Shaping an antibody against a bacterial multi-ubiquitin domain protein

Our target, from a bacterial multi-ubiquitin domain-containing protein, has this sequence: MSAGRKIMIYVRGRKHEAQEEQISYDEVVNLGYPNGKHGPLYEYDVTWTDGPRGEEEGILKEGEETKIIEGMRFNVKFTDKS

We start from this antibody Fv: VH: EVQLLESGGGLVQPGGSLRLSCAASGFTISEYAMSWVRQAPGKGLEWVSAIIGIAGITYYADSVKGRFTISRDNSKNTLYLQMNSLRAEDTAVYYCAKGLKGQMFLDFWGQGTLVTVSS VL: DIVMTQSPDSLAVSLGERATINCKSSQSLLDEDDGENLLAWYQQKPGQPPKLLIYWADTRESGVPDRFSGSGSGTDFTLTISSLQAEDVAVYYCQQGLIMPDTFGQGTKVEIK

The predicted pose of the binder on its target:
Amino acid sequence: MSAGRKIMIYVRGRKHEAQEEQISYDEVVNLGYPNGKHGPLYEYDVTWTDGPRGEEEGILKEGEETKIIEGMRFNVKFTDKS
Amino acid sequence: EVQLLESGGGLVQPGGSLRLSCAASGFTISEYAMSWVRQAPGKGLEWVSAIIGIAGITYYADSVKGRFTISRDNSKNTLYLQMNSLRAEDTAVYYCAKGLKGQMFLDFWGQGTLVTVSS
Amino acid sequence: DIVMTQSPDSLAVSLGERATINCKSSQSLLDEDDGENLLAWYQQKPGQPPKLLIYWADTRESGVPDRFSGSGSGTDFTLTISSLQAEDVAVYYCQQGLIMPDTFGQGTKVEIK
Repeated sequence: MSAGRKIMIYVRGRKHEAQEEQISYDEVVNLGYPNGKHGPLYEYDVTWTDGPRGEEEGILKEGEETKIIEGMRFNVKFTDKS
Repeated sequence: EVQLLESGGGLVQPGGSLRLSCAASGFTISEYAMSWVRQAPGKGLEWVSAIIGIAGITYYADSVKGRFTISRDNSKNTLYLQMNSLRAEDTAVYYCAKGLKGQMFLDFWGQGTLVTVSS
Repeated sequence: DIVMTQSPDSLAVSLGERATINCKSSQSLLDEDDGENLLAWYQQKPGQPPKLLIYWADTRESGVPDRFSGSGSGTDFTLTISSLQAEDVAVYYCQQGLIMPDTFGQGTKVEIK
């Protein structure tokens, strides 16, 4: 079985099971607001807690990727552009 | 040009195992949601499983959880479905399908591969 | 799970006439953050895989003829074929995309009368 790797993370309080150790800004947004509109007119603030030692908390910016570990928690907040 | 080519279907006895493959070309599978959807003969569509994005986030329908495992080999651009403990109700055509960018709505489907589970 | 119920199960429509297919969800599909209804429509012609027609309730996929339109909001959605053509004989499915598992309706068969 090639499915031995399993990392449990949270996005907006919901559990997700990942097979890889890296996630992008766009993927976190899609997990937080599935199937919705995403694009330059829609901004999301993405932050995490319970991250790797030395980076327990952080901000994930558009165009970036970050490592994920077991129990890492992402918060995604839609922000109005005005 | 997007292509999805399923293989690995066939006749199998109840309790048996089968591995489906879906070779993709024209796009990078790790950038999209990739899904398996099945259709029993004469019946409607049933979503089975998905693997999403570079993180490889996986989901399963309750009817297959614990028996089926979705996986992929990104270097071969190929999606897999390992089916164990097969039951007669798993008999269906299994479609491999690609989601729209950032979505689970399925904009491209393969031709399907038939799995028949029978004594 | 969100239950998707289509009506009718089948219908027969004369060439050039309007076909109307309804889809009802057991809970609202409106995503309040972006204002979109997370519903898709698929066409499955005999012997073929499904084809995406409409997503976000009313957005036509590229290459889909404009006689196909989607409408509705919340829990009640409609697929309309404004002038039925022979090649539109198919089974049509709705699918919700709000909550995994992304469930399908049971299908509506459209035939030429």

The site on the target runs from a strand carrying His16, Glu17 and Ala18, across a helix carrying Glu27, Asn30 and Leu31, to the loop from Tyr33 to His38. Antibody residues are marked HC or LC, for heavy or light chain, and numbered sequentially along each chain; unmarked residues are the target's. Every structure and every change in binding here is a prediction, and nothing has been measured. Each variant is built on the best design so far, the incumbent, and compared with it.

We begin with LC Leu38 to Phe and LC Asp102 to Gln. The predicted outlook for binding is negative. The leucine rests against Asn35 and the aspartate grazes it, whereas neither replacement holds a steady contact. Nearby hydrogen bonds to the backbone of Asn35 and Lys37 also disappear, so the fit around this loop seems easily disturbed.

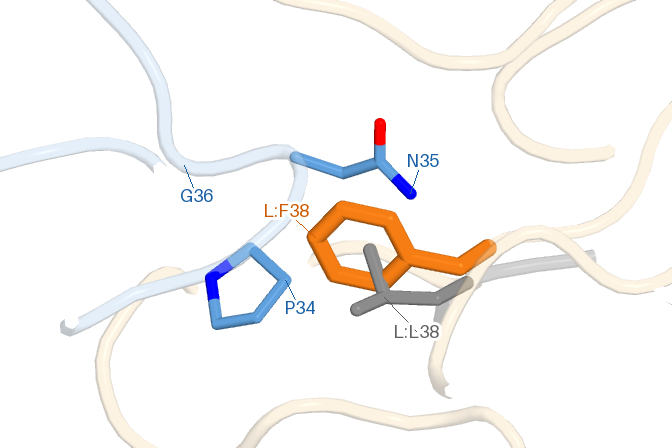
LC Leu38 to Phe beside target Pro34, Asn35 and Gly36, with the old side chain gray, the new one orange and the target's residues blue. These views use one predicted model apiece and draw its polar contacts as dashes; the text goes by what most predictions agree on, which may be fewer bonds.

Next come HC Gly53 to Arg, HC Ile57 to Leu and HC Gly102 to Ala. Computed binding drops sharply. Originally the isoleucine lies across the strand and Leu31, and both glycines skim the helix. The variant cannot be placed reliably on the target, so we have no new contacts to explain the drop.

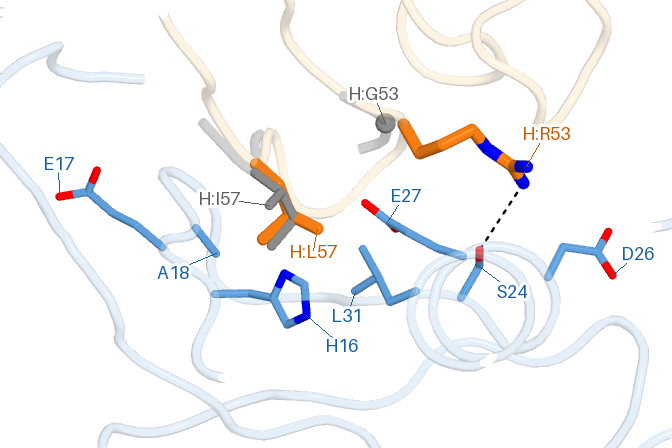
HC Ile57 to Leu and HC Gly53 to Arg, with target His16 to Ala18, Glu27 and Leu31.

Now take HC Gly56 to Ser with LC Asp34 to Ile. The pair is predicted to help binding greatly. The serine keeps the backbone hydrogen bond to Gln19 and adds packing against it. The isoleucine gives up a hydrogen bond to the Lys37 backbone but settles against Tyr33, an aromatic surface that plausibly suits a hydrocarbon better than a charge. Either swap could be responsible, and both carry forward.

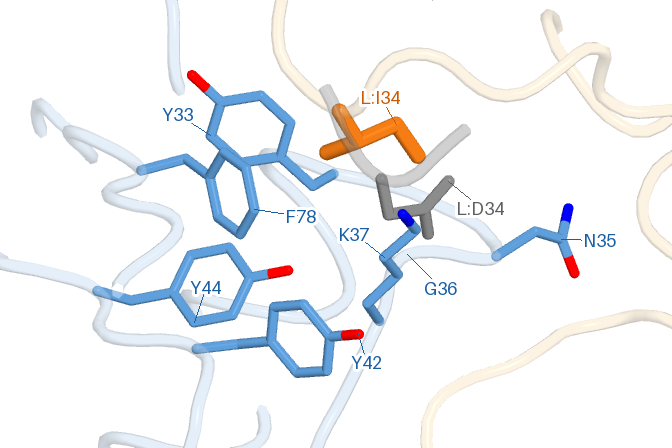
LC Asp34 to Ile among target Tyr33, Gly36, Lys37 and Phe78.

With HC Ile52 to Val, HC Ile54 to Gly and LC Gly97 to Ser, we have what is predicted to be a weaker binder than the incumbent. The valine loses a faint touch on the helix. HC Gly54 keeps the backbone bond to Glu27 but has no side chain to cover Gln22, Ile23, Ser24 and Glu65. The serine adds a hydrogen bond to Asn35, apparently too little compensation.

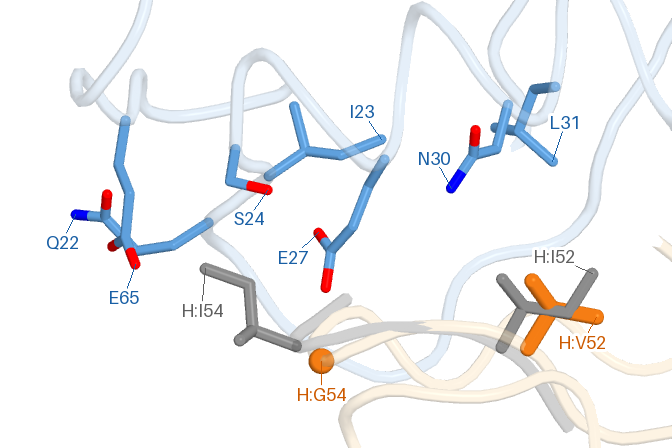
HC Ile54 to Gly and HC Ile52 to Val, with target Gln22 to Ser24, Glu27, Asn30, Leu31 and Glu65.

Consider HC Met104 to Phe, HC Phe105 to Trp and LC Asp102 to Glu. Here modelled binding is stronger than the incumbent's. Both HC positions keep their backbone bonds to Asn35, and the new phenylalanine also lies against Pro34, a natural partner for an aromatic ring. The longer glutamate reaches Asn35 with a hydrogen bond that the aspartate lacks. The three swaps join the incumbent together.

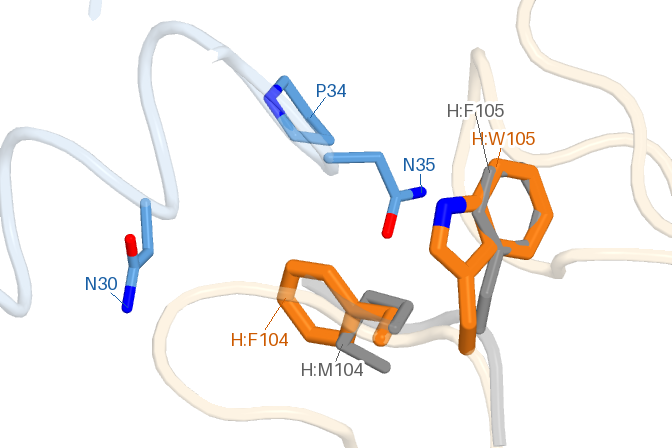
HC Met104 to Phe and HC Phe105 to Trp beside target Asn30, Pro34 and Asn35.

For HC Ala55 to Tyr, HC Ser56 to Asn and HC Gln103 to Thr, the computed outlook is unfavorable. The tyrosine packs widely and bonds to Glu65, and the asparagine bonds to Glu20. But their backbone pairing with Gln19, Glu20 and Gln22 is gone, as is much of HC Ile54's packing, and the threonine drops a bond to Gly36. New side-chain contacts seem a poor trade for that backbone fit.

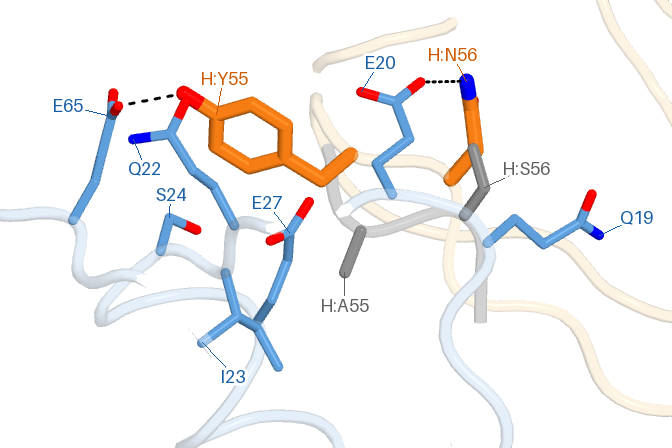
HC Ala55 to Tyr and HC Ser56 to Asn near target Gln19, Glu20, Gln22, Glu27 and Glu65.

We turn to HC Gln103 to Met, LC Asp31 to Glu and LC Glu32 to Ser. Predicted binding increases. The methionine still leans on Asn35, though without the glutamine's bond to Gly36, and LC position 32 has no steady contact either way. Where LC Asp31 only brushes Tyr33, the glutamate packs against it and forms a salt bridge with Arg12. That extra reach is a plausible explanation, though it is not tested alone. All three are kept.

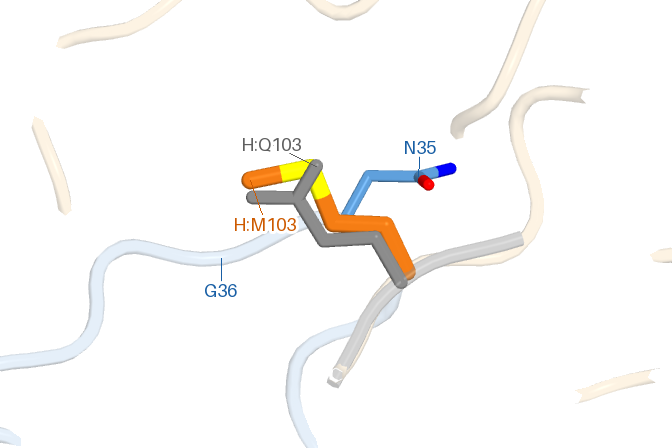
HC Gln103 to Met beside target Asn35 and Gly36.

Then we have HC Gly102 to Met, LC Glu31 to Leu and LC Ile99 to Leu. These are expected to hurt binding. The methionine contacts Glu27 and Asn30, at the cost of the glycine's backbone bond to His38. LC Leu31 still meets Tyr33 but has no charge to offer Arg12, while LC position 99 just grazes Arg14, as before.

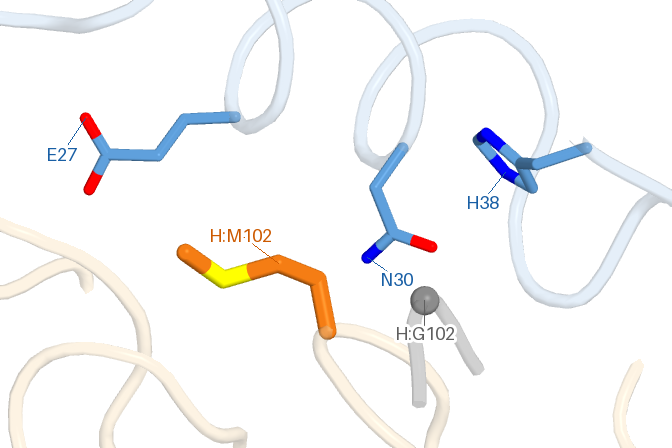
HC Gly102 to Met with target Glu27, Asn30 and His38.

The variant with HC Tyr59 to Leu and HC Gly102 to Val is predicted to bind less well than the incumbent. The tyrosine both packs against His16 and hydrogen-bonds to it; the leucine does neither. The valine, like the methionine before it, engages the helix and loses His38, which suggests that a side chain here shifts how the loop sits.

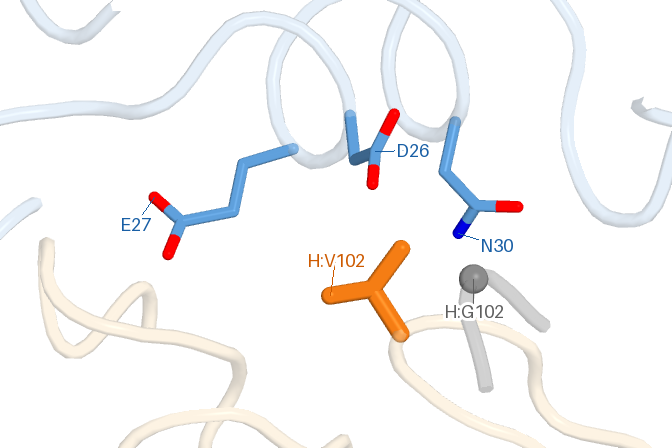
HC Gly102 to Val by target Asp26, Glu27 and Asn30, with the old binder laid onto the new pose.

Now we assess HC Ile57 to Val, LC Asp33 to Leu and LC Glu36 to Met. Modelled binding falls below the incumbent's. The shorter valine keeps Ala18 and Leu31 but no longer reaches Glu17. The LC replacements still pack on Tyr33 and Lys37, yet the salt bridges to Arg12 and Lys37 vanish, along with a hydrogen bond to Tyr33. Packing alone appears not to replace charge pairing.

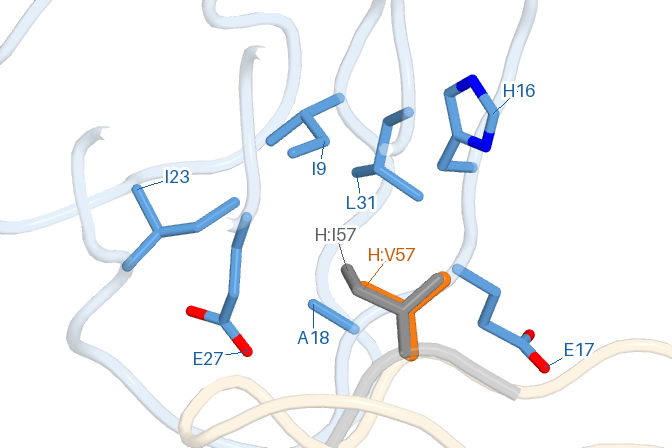
HC Ile57 to Val among target His16, Glu17, Ala18 and Leu31.

With HC Gly53 to Val and HC Ile54 to Leu, the predicted effect on binding is negative. The valine presses on Glu27, which the glycine only skims, and the leucine keeps most of the isoleucine's contacts but misses Ser24. Crowding is possible, though such modest differences do not clearly explain the result.

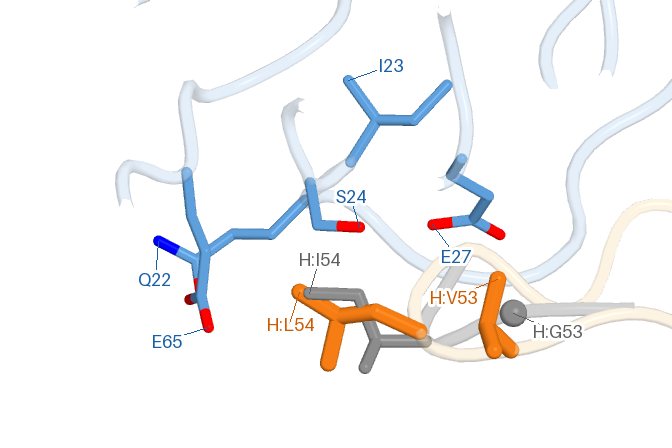
HC Ile54 to Leu and HC Gly53 to Val near target Gln22 to Ser24, Glu27 and Glu65.

Take HC Gly53 to Arg again, this time with HC Phe104 to Ile. The computed change is a large decrease in binding. The arginine gains a salt bridge with Asp26, but its neighbors HC Ile52 and HC Ile54 lose Asn30 and Ile23, and HC Ile104 lacks the ring's contact with Pro34. Both variants carrying this arginine fare much worse in the predictions, hinting that there is little room for it.

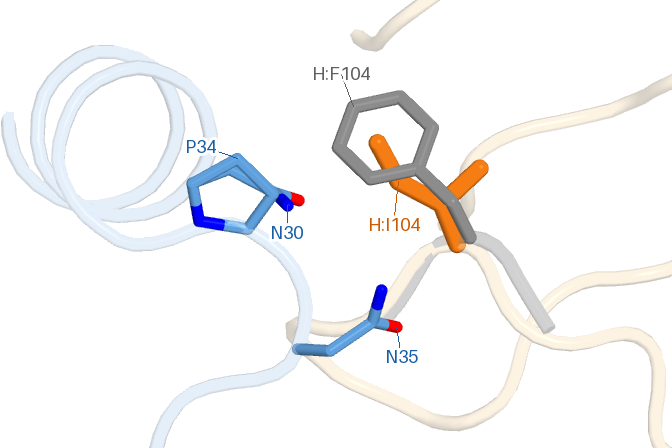
HC Phe104 to Ile beside target Asn30, Pro34 and Asn35.

Next are HC Ala55 to Gly and HC Met103 back to Gln. Together they are predicted to weaken binding. Without the alanine's methyl group, packing on Ile23 goes, as does the backbone bond to Gln22. The glutamine recovers its bond to Gly36, seemingly without making up the loss.

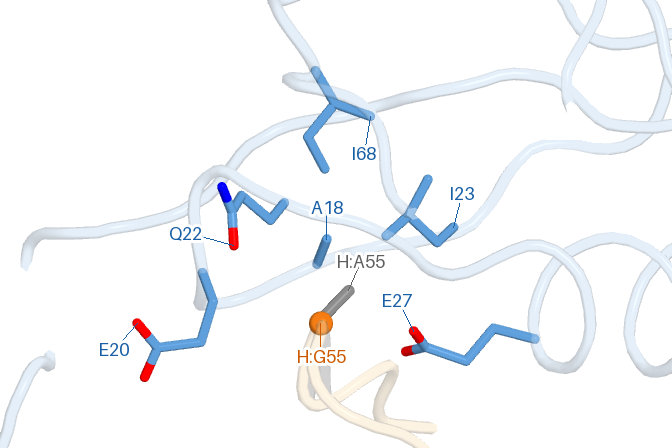
HC Ala55 to Gly with target Ala18, Glu20, Gln22, Ile23 and Glu27.

LC Glu31 to Pro with LC Asp33 to Ser is expected to make a poorer binder than the incumbent. Both acids pair with Arg12 and pack on Tyr33. The proline makes no steady contact and the serine only brushes Tyr33 and Phe78, again pointing to the value of negative charge here.

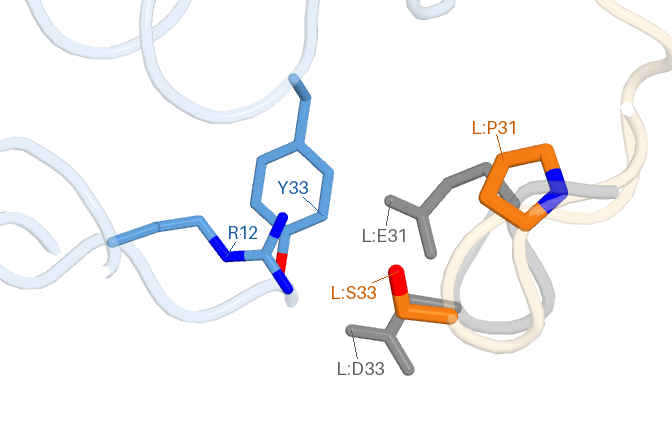
LC Asp33 to Ser and LC Glu31 to Pro facing target Arg12 and Tyr33.

For HC Ile52 to Leu, HC Ile57 to Ala and LC Gly97 to Ser, modelled binding is far weaker than the incumbent's. The leucine moves its contact from Asn30 to Leu31. The alanine loses Leu31 and scarcely reaches Glu17 and Ala18, probably leaving a gap. The serine bonds to Asn35, but the bonds from the LC Gly97 backbone and LC Glu102 disappear.

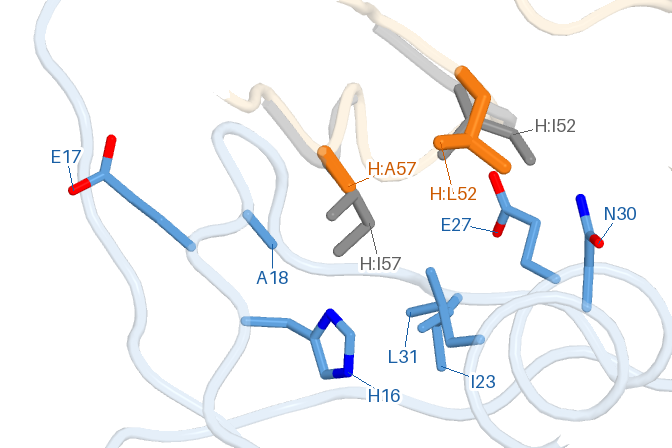
HC Ile57 to Ala and HC Ile52 to Leu, with target Glu17, Ala18, Asn30 and Leu31.

The best design overall carries HC Ser56, Met103, Phe104 and Trp105, together with LC Glu31, Ser32, Ile34 and Glu102. It is predicted to bind far better than the start, with a confidently modelled interface.

Here is its sequence: VH: EVQLLESGGGLVQPGGSLRLSCAASGFTISEYAMSWVRQAPGKGLEWVSAIIGIASITYYADSVKGRFTISRDNSKNTLYLQMNSLRAEDTAVYYCAKGLKGMFWLDFWGQGTLVTVSS VL: DIVMTQSPDSLAVSLGERATINCKSSQSLLESDIGENLLAWYQQKPGQPPKLLIYWADTRESGVPDRFSGSGSGTDFTLTISSLQAEDVAVYYCQQGLIMPETFGQGTKVEIK

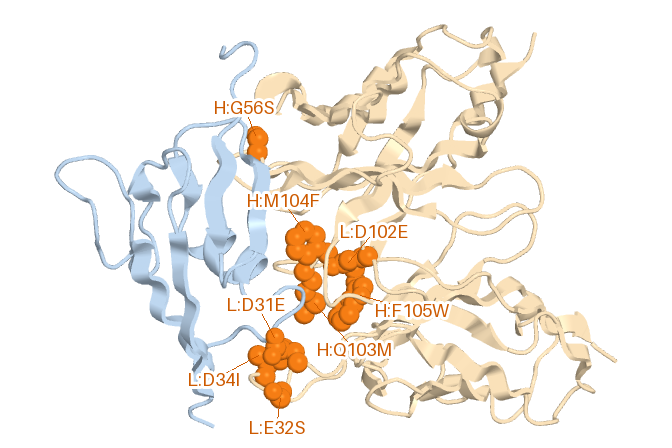
The whole final complex, with the target pale blue, the binder pale orange and the side chains that differ from the start as orange spheres.

So what does this target want? Since the swaps always come in groups, each preference is an inference. Along the strand and helix, the predictions favor a second HC loop that pairs backbone to backbone with Glu17, Gln19, Glu20 and Gln22. That fit goes with small alanine and serine at HC 55 and 56, isoleucines at HC 52, 54 and 57 to fill the surface, and HC Tyr59 against His16.

Around Asn35, they favor aromatic rings at HC 104 and 105, backbone hydrogen bonds from those positions and LC Gly97, and the reach of LC Glu102. They also favor acids at LC 31 and 33 for Arg12 and at LC 36 for Lys37, with a hydrophobic LC 34 against Tyr33 and Phe78. What they discourage is adding side chains at HC Gly53 or HC Gly102, trimming the isoleucines, neutralizing those acids, or gaining side-chain contacts at the expense of backbone pairing.